User: The target is an HTH tetR-type domain-containing protein from Actinomycetes.

Target sequence: MSADDDAGVPPTPGSRGRGGRRRQEILDVAAAAFATRGYHGASLAEIADEVGISAPAILHHFRTKEGLLTALLHARDAEDADGDDGPARASSRPHGLAYLDHLVATVARNVARPGITQLYAVLSAESVTDGHPAQQWFRDRYVGLRALVERALEEALERGEVPVGTDVEQTAAAIVAVMDGLQVQWLLDPEHVDMVAVTRRTIDALVAALGAAPAGRP

Starting binder: MRSASDKRRLARFMMHRFEAYAERLEERLDDDDDDDEELRAELEVLRRAIPKLRDALDSGDPDAFDDLFSRDDDDDSLVDYFYNILYIII

Computed backbone of the complex, before any changes:
Amino acid sequence: MSADDDAGVPPTPGSRGRGGRRRQEILDVAAAAFATRGYHGASLAEIADEVGISAPAILHHFRTKEGLLTALLHARDAEDADGDDGPARASSRPHGLAYLDHLVATVARNVARPGITQLYAVLSAESVTDGHPAQQWFRDRYVGLRALVERALEEALERGEVPVGTDVEQTAAAIVAVMDGLQVQWLLDPEHVDMVAVTRRTIDALVAALGAAPAGRP
Amino acid sequence: MRSASDKRRLARFMMHRFEAYAERLEERLDDDDDDDEELRAELEVLRRAIPKLRDALDSGDPDAFDDLFSRDDDDDSLVDYFYNILYIII
Repeated sequence: MSADDDAGVPPTPGSRGRGGRRRQEILDVAAAAFATRGYHGASLAEIADEVGISAPAILHHFRTKEGLLTALLHARDAEDADGDDGPARASSRPHGLAYLDHLVATVARNVARPGITQLYAVLSAESVTDGHPAQQWFRDRYVGLRALVERALEEALERGEVPVGTDVEQTAAAIVAVMDGLQVQWLLDPEHVDMVAVTRRTIDALVAALGAAPAGRP
Repeated sequence: MRSASDKRRLARFMMHRFEAYAERLEERLDDDDDDDEELRAELEVLRRAIPKLRDALDSGDPDAFDDLFSRDDDDDSLVDYFYNILYIII
């Protein structure tokens, strides 16, 4: 029995047979390479060597280095959507201000997954440069992330949880910005930056400020 | 309310996330013999939603997104569905 055809090898999530297992293996190695060296600093030759294949074999699966990046981001999104309790959580989505507890829970999940967290932090920062192959992808992503928080704040308005006239767009942008900024600091100094606690405190402070009109201001 | 540019970016973000989720569900249905009815129902909803997002993006008509993101009386469930799915993928 050859190692290539070993029926005793258990299937991996999201793959079937050797072709899918090889594709996933390339994506896993590429994710680590992009997280540590950035998109431009990670070469296909180095990724191929780590997988134990040729660079042309990577290109067979993904066509280009940009195609590899795009496939990686797509696969990462699929893994997020299919977590242990995905469908059950969708049916019980918190509404209004209660959704903000989910954001803190998301930060806590990211603490447990530093490699993936670093991948997004590195790639999003790189993507601000013109011509970066993921620039539009991250531009769209930030609109989507803000839209989720905006939806929760709109629900909070409807439920009377925040004052009429609350600037939903600015508040959502501030929350996302705090989460991103703390994430970068935590990646650089995980022993001294408590990303979960500071995110919780900052979100609570932003929400409290919505209910307290500034003194002497219109 | 979002600008036409932001509605397009949101629709693109949703389409990509829903495509990824549908692909994952298809993989689970190929590998899983049990408890498939919920996954099949979810996949069917995605298969109806994704073409609507794609058609709106391809049309070039900024008003095409209004039907997708409108909170009409009987289509509140579709808008809620979009955000429920986005919730689990963030």

All structures and binding effects here are computed predictions, not measurements.

Binder R71 lies against target R151 and pairs with E158, while binder N84 hydrogen-bonds to target R93. True or false: R71Y/N84D binds less tightly than the starting parent.

Advisor: False; predicted binding is roughly equal, so the parent stays. D84 forms a salt bridge with target R93, but Y71 makes no lasting contact, so gain and loss may cancel.

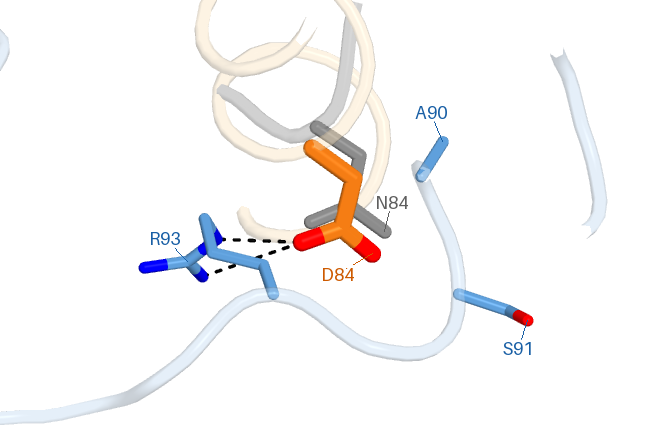
N84D beside target A90, S91 and R93, with the old side chain gray, the new orange and the target blue. Dashes in these pictures mark polar contacts in a single prediction; the description keeps to bonds found in a majority of the models.

User: In the binder's first helix, E23 hydrogen-bonds to target H74 and E27 grazes G14. Does E23Y/E27H damage the interface?

Advisor: No, predicted binding holds. Neither replacement keeps hold of the target, suggesting those contacts are dispensable.

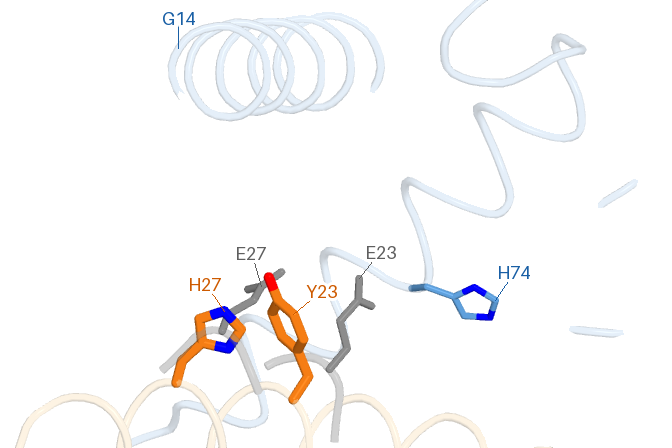
E23Y/E27H with target G14 and H74.

User: Binder Y83, in the fourth helix, rests on target A147 and R151, and the terminal I90 on L145 and L148. Describe Y83E/I90V.

Advisor: Decline, as predicted. E83 pairs with target R93 and R151, while V90 only brushes the surface. Salt bridges apparently cannot replace the lost nonpolar packing.

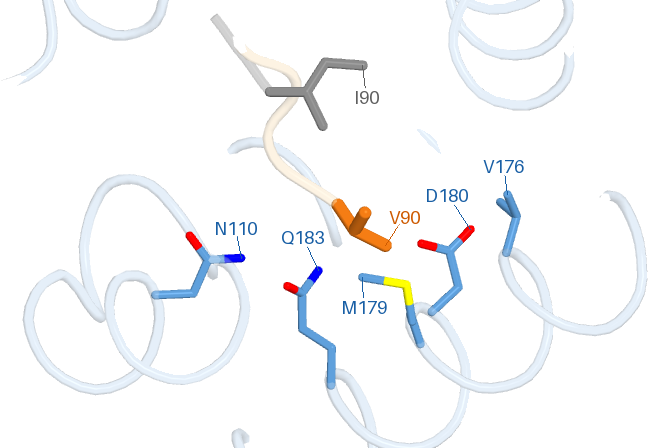
I90V near target N110, V176 and M179, with the old binder overlaid on the new pose.

User: Binder R9 lies on target R139, D140 and V143; binder I85 has no stable contact. Does R9H/I85V make the binder less sticky?

Advisor: No, it is predicted to be stickier, and becomes the parent. H9 keeps the packing and hydrogen-bonds to target Q136 and D140, while V85 makes only glancing contact. Removing the positive charge beside target R139 plausibly helps, though neither mutation is tested alone.

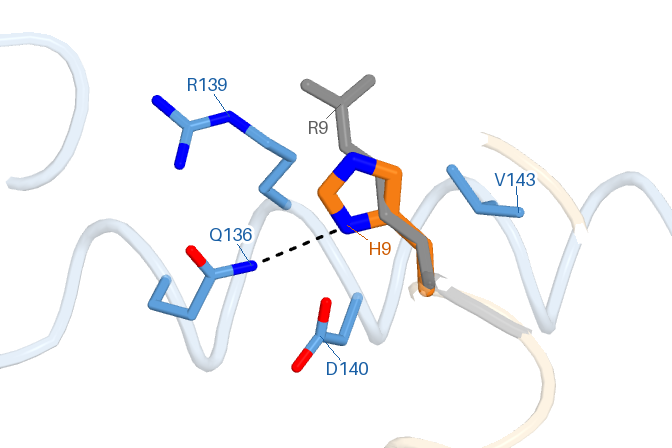
R9H with target Q136, R139, D140 and V143.

User: Binder L10 sits on target A147, and binder E19 skims H74. Does L10Y/E19Q outperform the parent?

Advisor: No, it underperforms in the prediction. Y10 adds contact with target G144 and Q19 changes little, but binder Y83 leaves A147. The larger ring may crowd that patch.

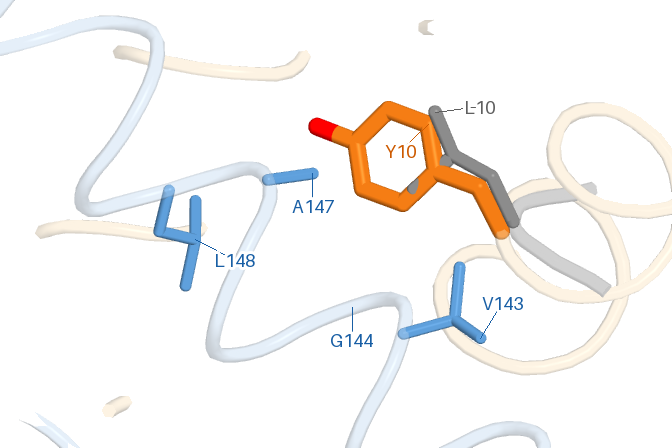
L10Y with target V143, G144, A147 and L148.

User: Binder R2 touches target A147 and pairs with E150; binder R71 is near target R151. True or false: R2H/R71K binds less tightly.

Advisor: False; computed binding is about equal. The binder shifts, H2 hydrogen-bonds to target E169, and K71 remains near a like charge. The E150 salt bridge seems replaceable.

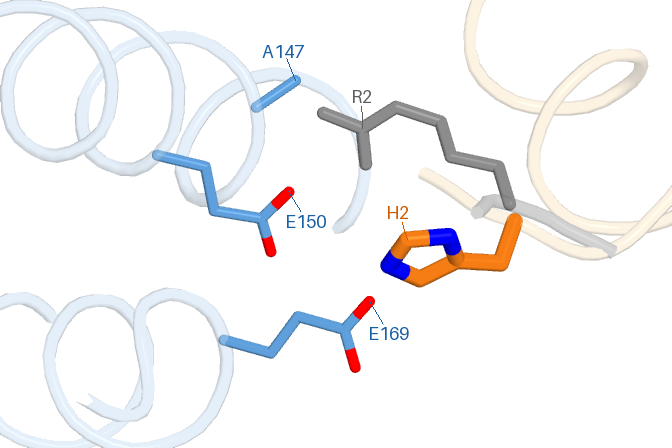
R2H with target A147, E150 and E169.

User: Binder R12 pairs with target D140 and touches Q136. In the binder's tail, Y87 nestles against target R93, P94 and Y99. Does R12N/Y87E harm the interface?

Advisor: Yes, predicted binding suffers. N12 hydrogen-bonds to target D140, E87 turns to target R89 and R109, and the binder moves, shedding tail contacts. Losing the ring may unseat the tail.

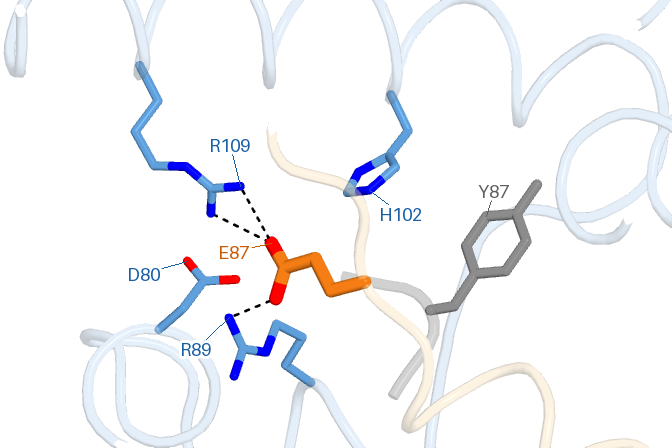
Y87E with target R89, H102 and R109, the old binder overlaid on the new pose.

User: Binder L10 contacts target A147, and binder N84 hydrogen-bonds to target R93. A verdict on L10R/N84F?

Advisor: Decline, computationally. R10 reaches target V143 and F84 leans on R93 without the hydrogen bond. The binder shifts and its Y83 again leaves target A147, hinting that longer residues at position 10 fit poorly.

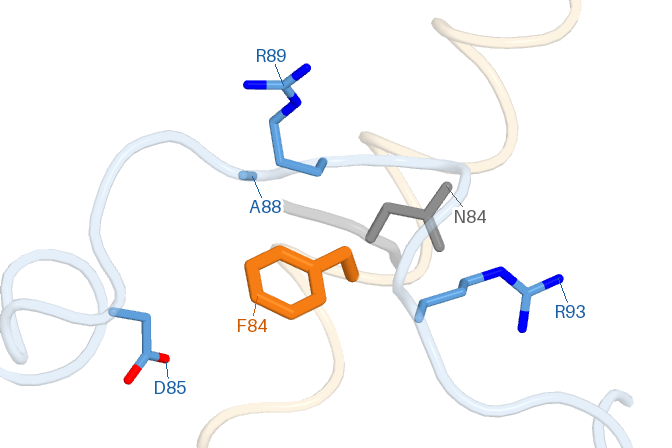
N84F with target D85, R89 and R93, the old binder overlaid on the new pose.

User: Binder R2 meets target A147 and E150, while E42, in the binder's second helix, has no steady partner. Is R2F/E42K less sticky?

Advisor: Yes, far less in the prediction. F2 keeps only target A147 and K42 stays unengaged, while the binder repositions and its R12, Y83 and Y87 lose contacts. Since R2H also gives up E150, that loss alone cannot explain the drop.

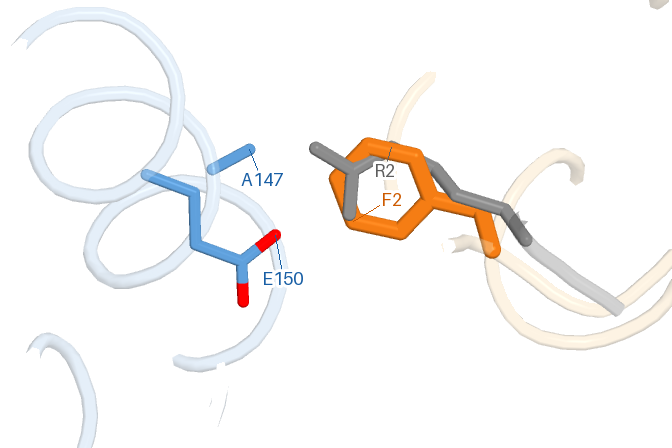
R2F with target A147 and E150.

User: Binder Y21 covers target A81 and P87; binder Y87 meets target R93, P94 and Y99. Does Y21I/Y87N beat the parent?

Advisor: No, it is predicted to bind worse. I21 retains only target A81, N87 just grazes H102, and the binder shifts. Both lost rings may contribute.

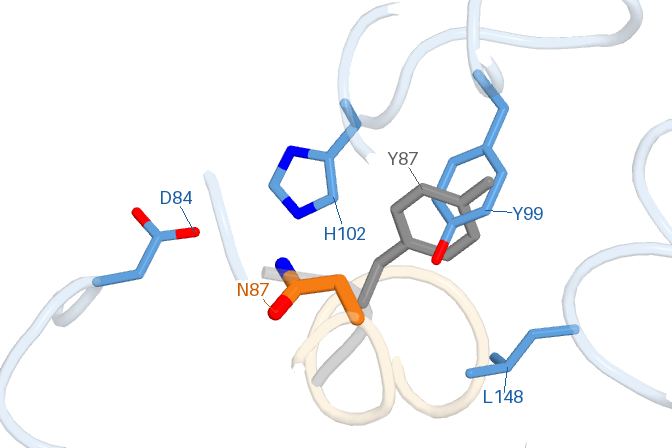
Y87N with target Y99, H102 and L148, the old binder overlaid on the new pose.

User: Binder D6 brushes target V143, and binder I88 rests on target P87. True or false: D6E/I88P binds less tightly.

Advisor: False; modelled binding is similar despite a changed pose. E6 approaches the like-charged target E169, and P88 skims L145 and L148. Neither original side chain appears essential.

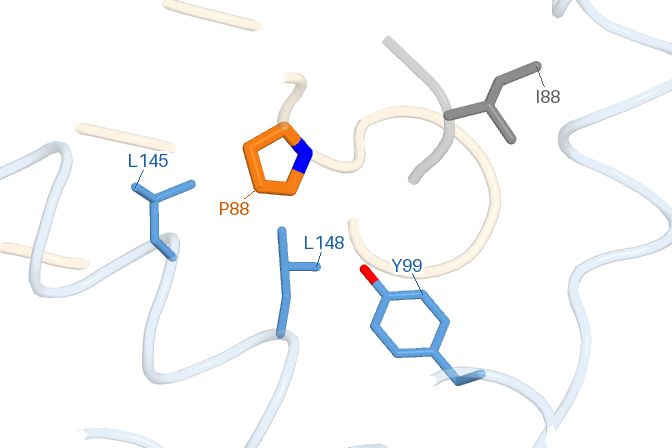
I88P with target Y99, L145 and L148, the old binder overlaid on the new pose.

User: Binder R17 pairs with target D77 and D80, close to R141; binder Y87 lies on target R93, P94 and Y99. Does R17Q/Y87F damage the interface?

Advisor: No, binding is expected to hold. Q17 hydrogen-bonds to target D77, perhaps offsetting lost salt bridges by easing repulsion from R141. F87 contacts target R93, Y99, L148 and R151, so the hydroxyl seems optional.

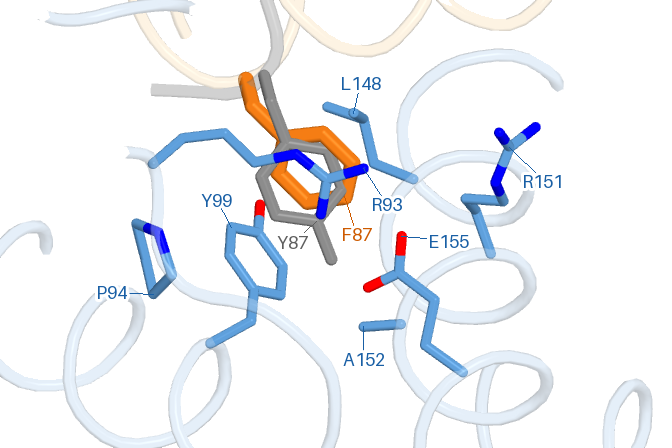
Y87F with target R93, Y99, L148 and R151.

User: Binder R24 lies against target D82, and binder Y87 against target R93, P94 and Y99. What effect has R24V/Y87H?

Advisor: None, as predicted. V24 fits against target A78, A81 and D82, while H87 contacts R93, Y99 and H102. Another ring apparently serves at 87.

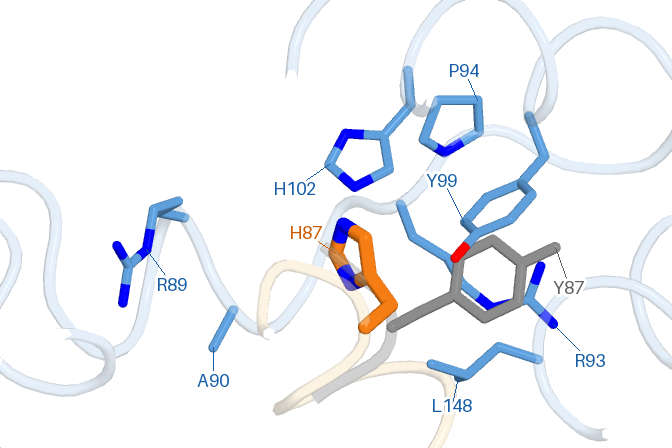
Y87H with target R93, Y99 and H102.

User: Binder R24 touches target D82, and binder N84 hydrogen-bonds to target R93. Is R24V/N84D less sticky?

Advisor: No, it is predicted to be stickier, and becomes the parent. V24 contacts target A78, A81 and D82, D84 pairs with R93, and binder R28 gains a salt bridge and backbone hydrogen bond to D82. Matching valine to alanines and acid to arginine probably helps, but each mutation only ties in its other pairing, so neither earns sole credit.

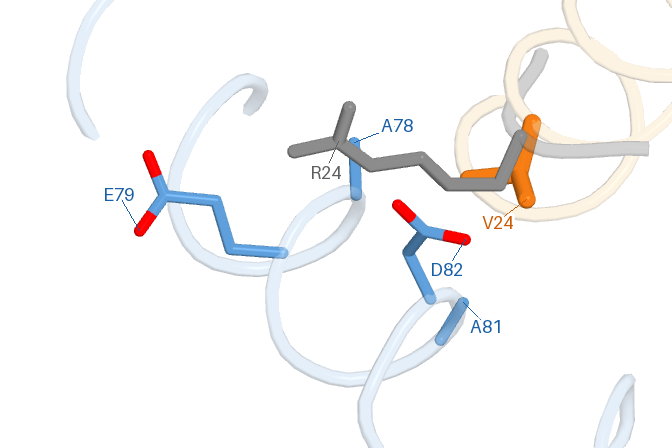
R24V with target A78, A81 and D82.

User: Binder A20 sits against target D77 and A78, and binder D80 grazes target R151. Does A20L/D80E outperform this parent?

Advisor: No, predicted binding is far worse. L20 reaches target H74, and E80 pairs with R93 and R151 but nears E155. Binder Y21, V24 and Y83 lose packing, perhaps because leucine wedges the helices apart.

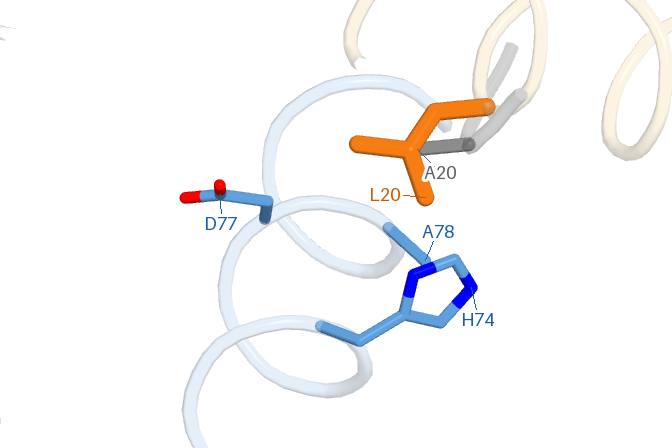
A20L with target H74, D77 and A78.

User: Binder D30 has no regular contact, while binder Y83 lies across target A147, L148 and R151. True or false: D30E/Y83F binds less tightly.

Advisor: False; predicted binding is about the same. E30 brushes target P13, and F83 preserves the packing and a backbone hydrogen bond to R93, suggesting the ring matters more than the hydroxyl.

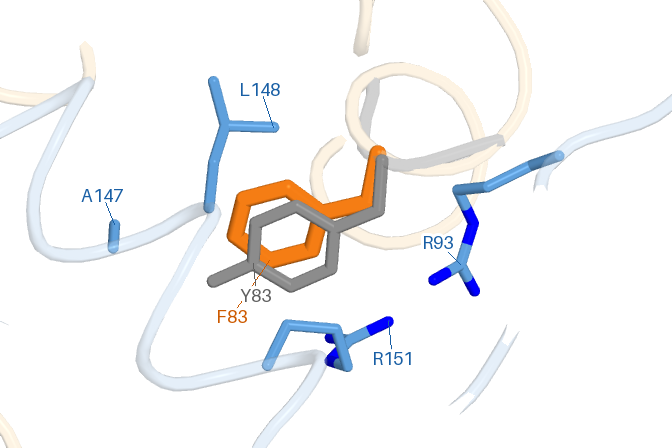
Y83F with target R93, A147, L148 and R151.

User: Binder Y83 covers that same patch, and binder Y87 meets target R93, P94, Y99 and H102. Does Y83K/Y87H hurt the interface?

Advisor: Yes, modelled binding suffers. The binder shifts, K83 disengages and H87 only skims target R151. As H87 is tolerated alongside R24V, the likelier cause is lysine replacing a ring near target arginines.

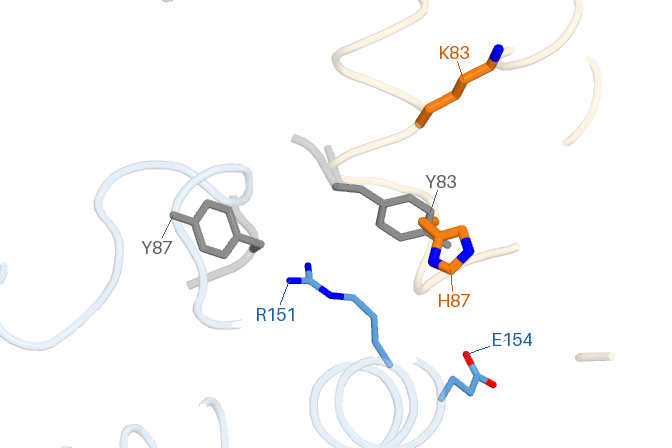
Y83K/Y87H with target R151 and E154, the old binder overlaid on the new pose.

User: Binder F13 lies over target D140, R141 and G144, and binder Y83 over A147, L148 and R151. A verdict on F13Q/Y83T?

Advisor: Decline, and a large predicted one. Q13 loses target G144, T83 keeps only L148, and the pose changes. Smaller polar side chains probably cover this helix face poorly.

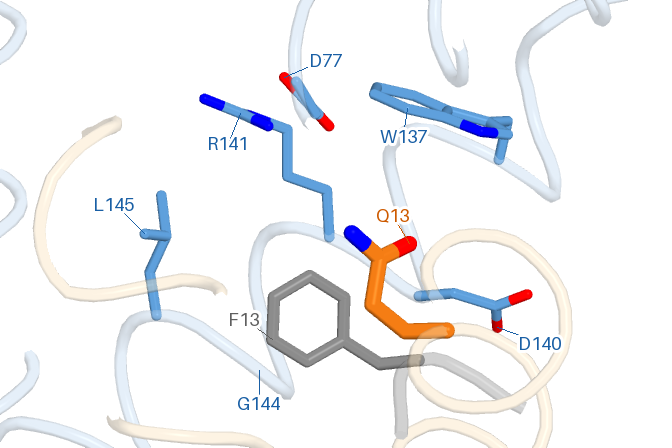
F13Q with target D140, R141 and G144.

User: Which design is best overall, and what does this target want?

Advisor: The best predicted binder carries R9H/R24V/N84D/I85V: MRSASDKRHLARFMMHRFEAYAEVLEERLDDDDDDDEELRAELEVLRRAIPKLRDALDSGDPDAFDDLFSRDDDDDSLVDYFYDVLYIII

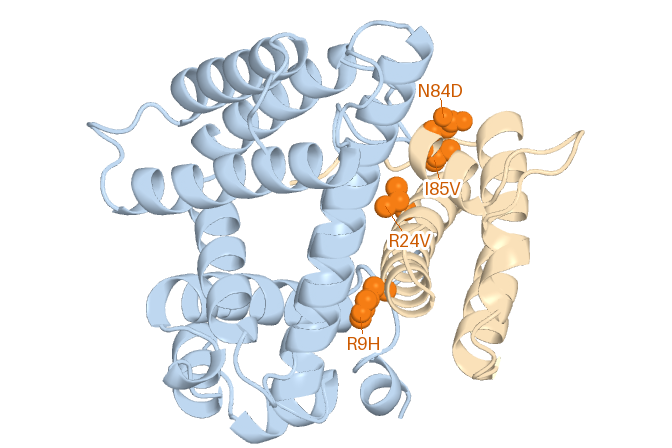
The final complex, target pale blue and binder pale orange, with mutated side chains as orange spheres.

The predictions favor rings at binder 83, over target A147, L148 and R151, and at 87, against target R93 and Y99, and probably at 13, over target G144. They favor histidine at binder 9 near target Q136 and D140, valine at 24 against target A78 and A81, and aspartate at 84 opposite target R93.

They lean against enlarging binder L10 or A20, replacing rings with charged or small polar residues, and trading packing for salt bridges. Because all mutations come in pairs, these single-position preferences remain inferences.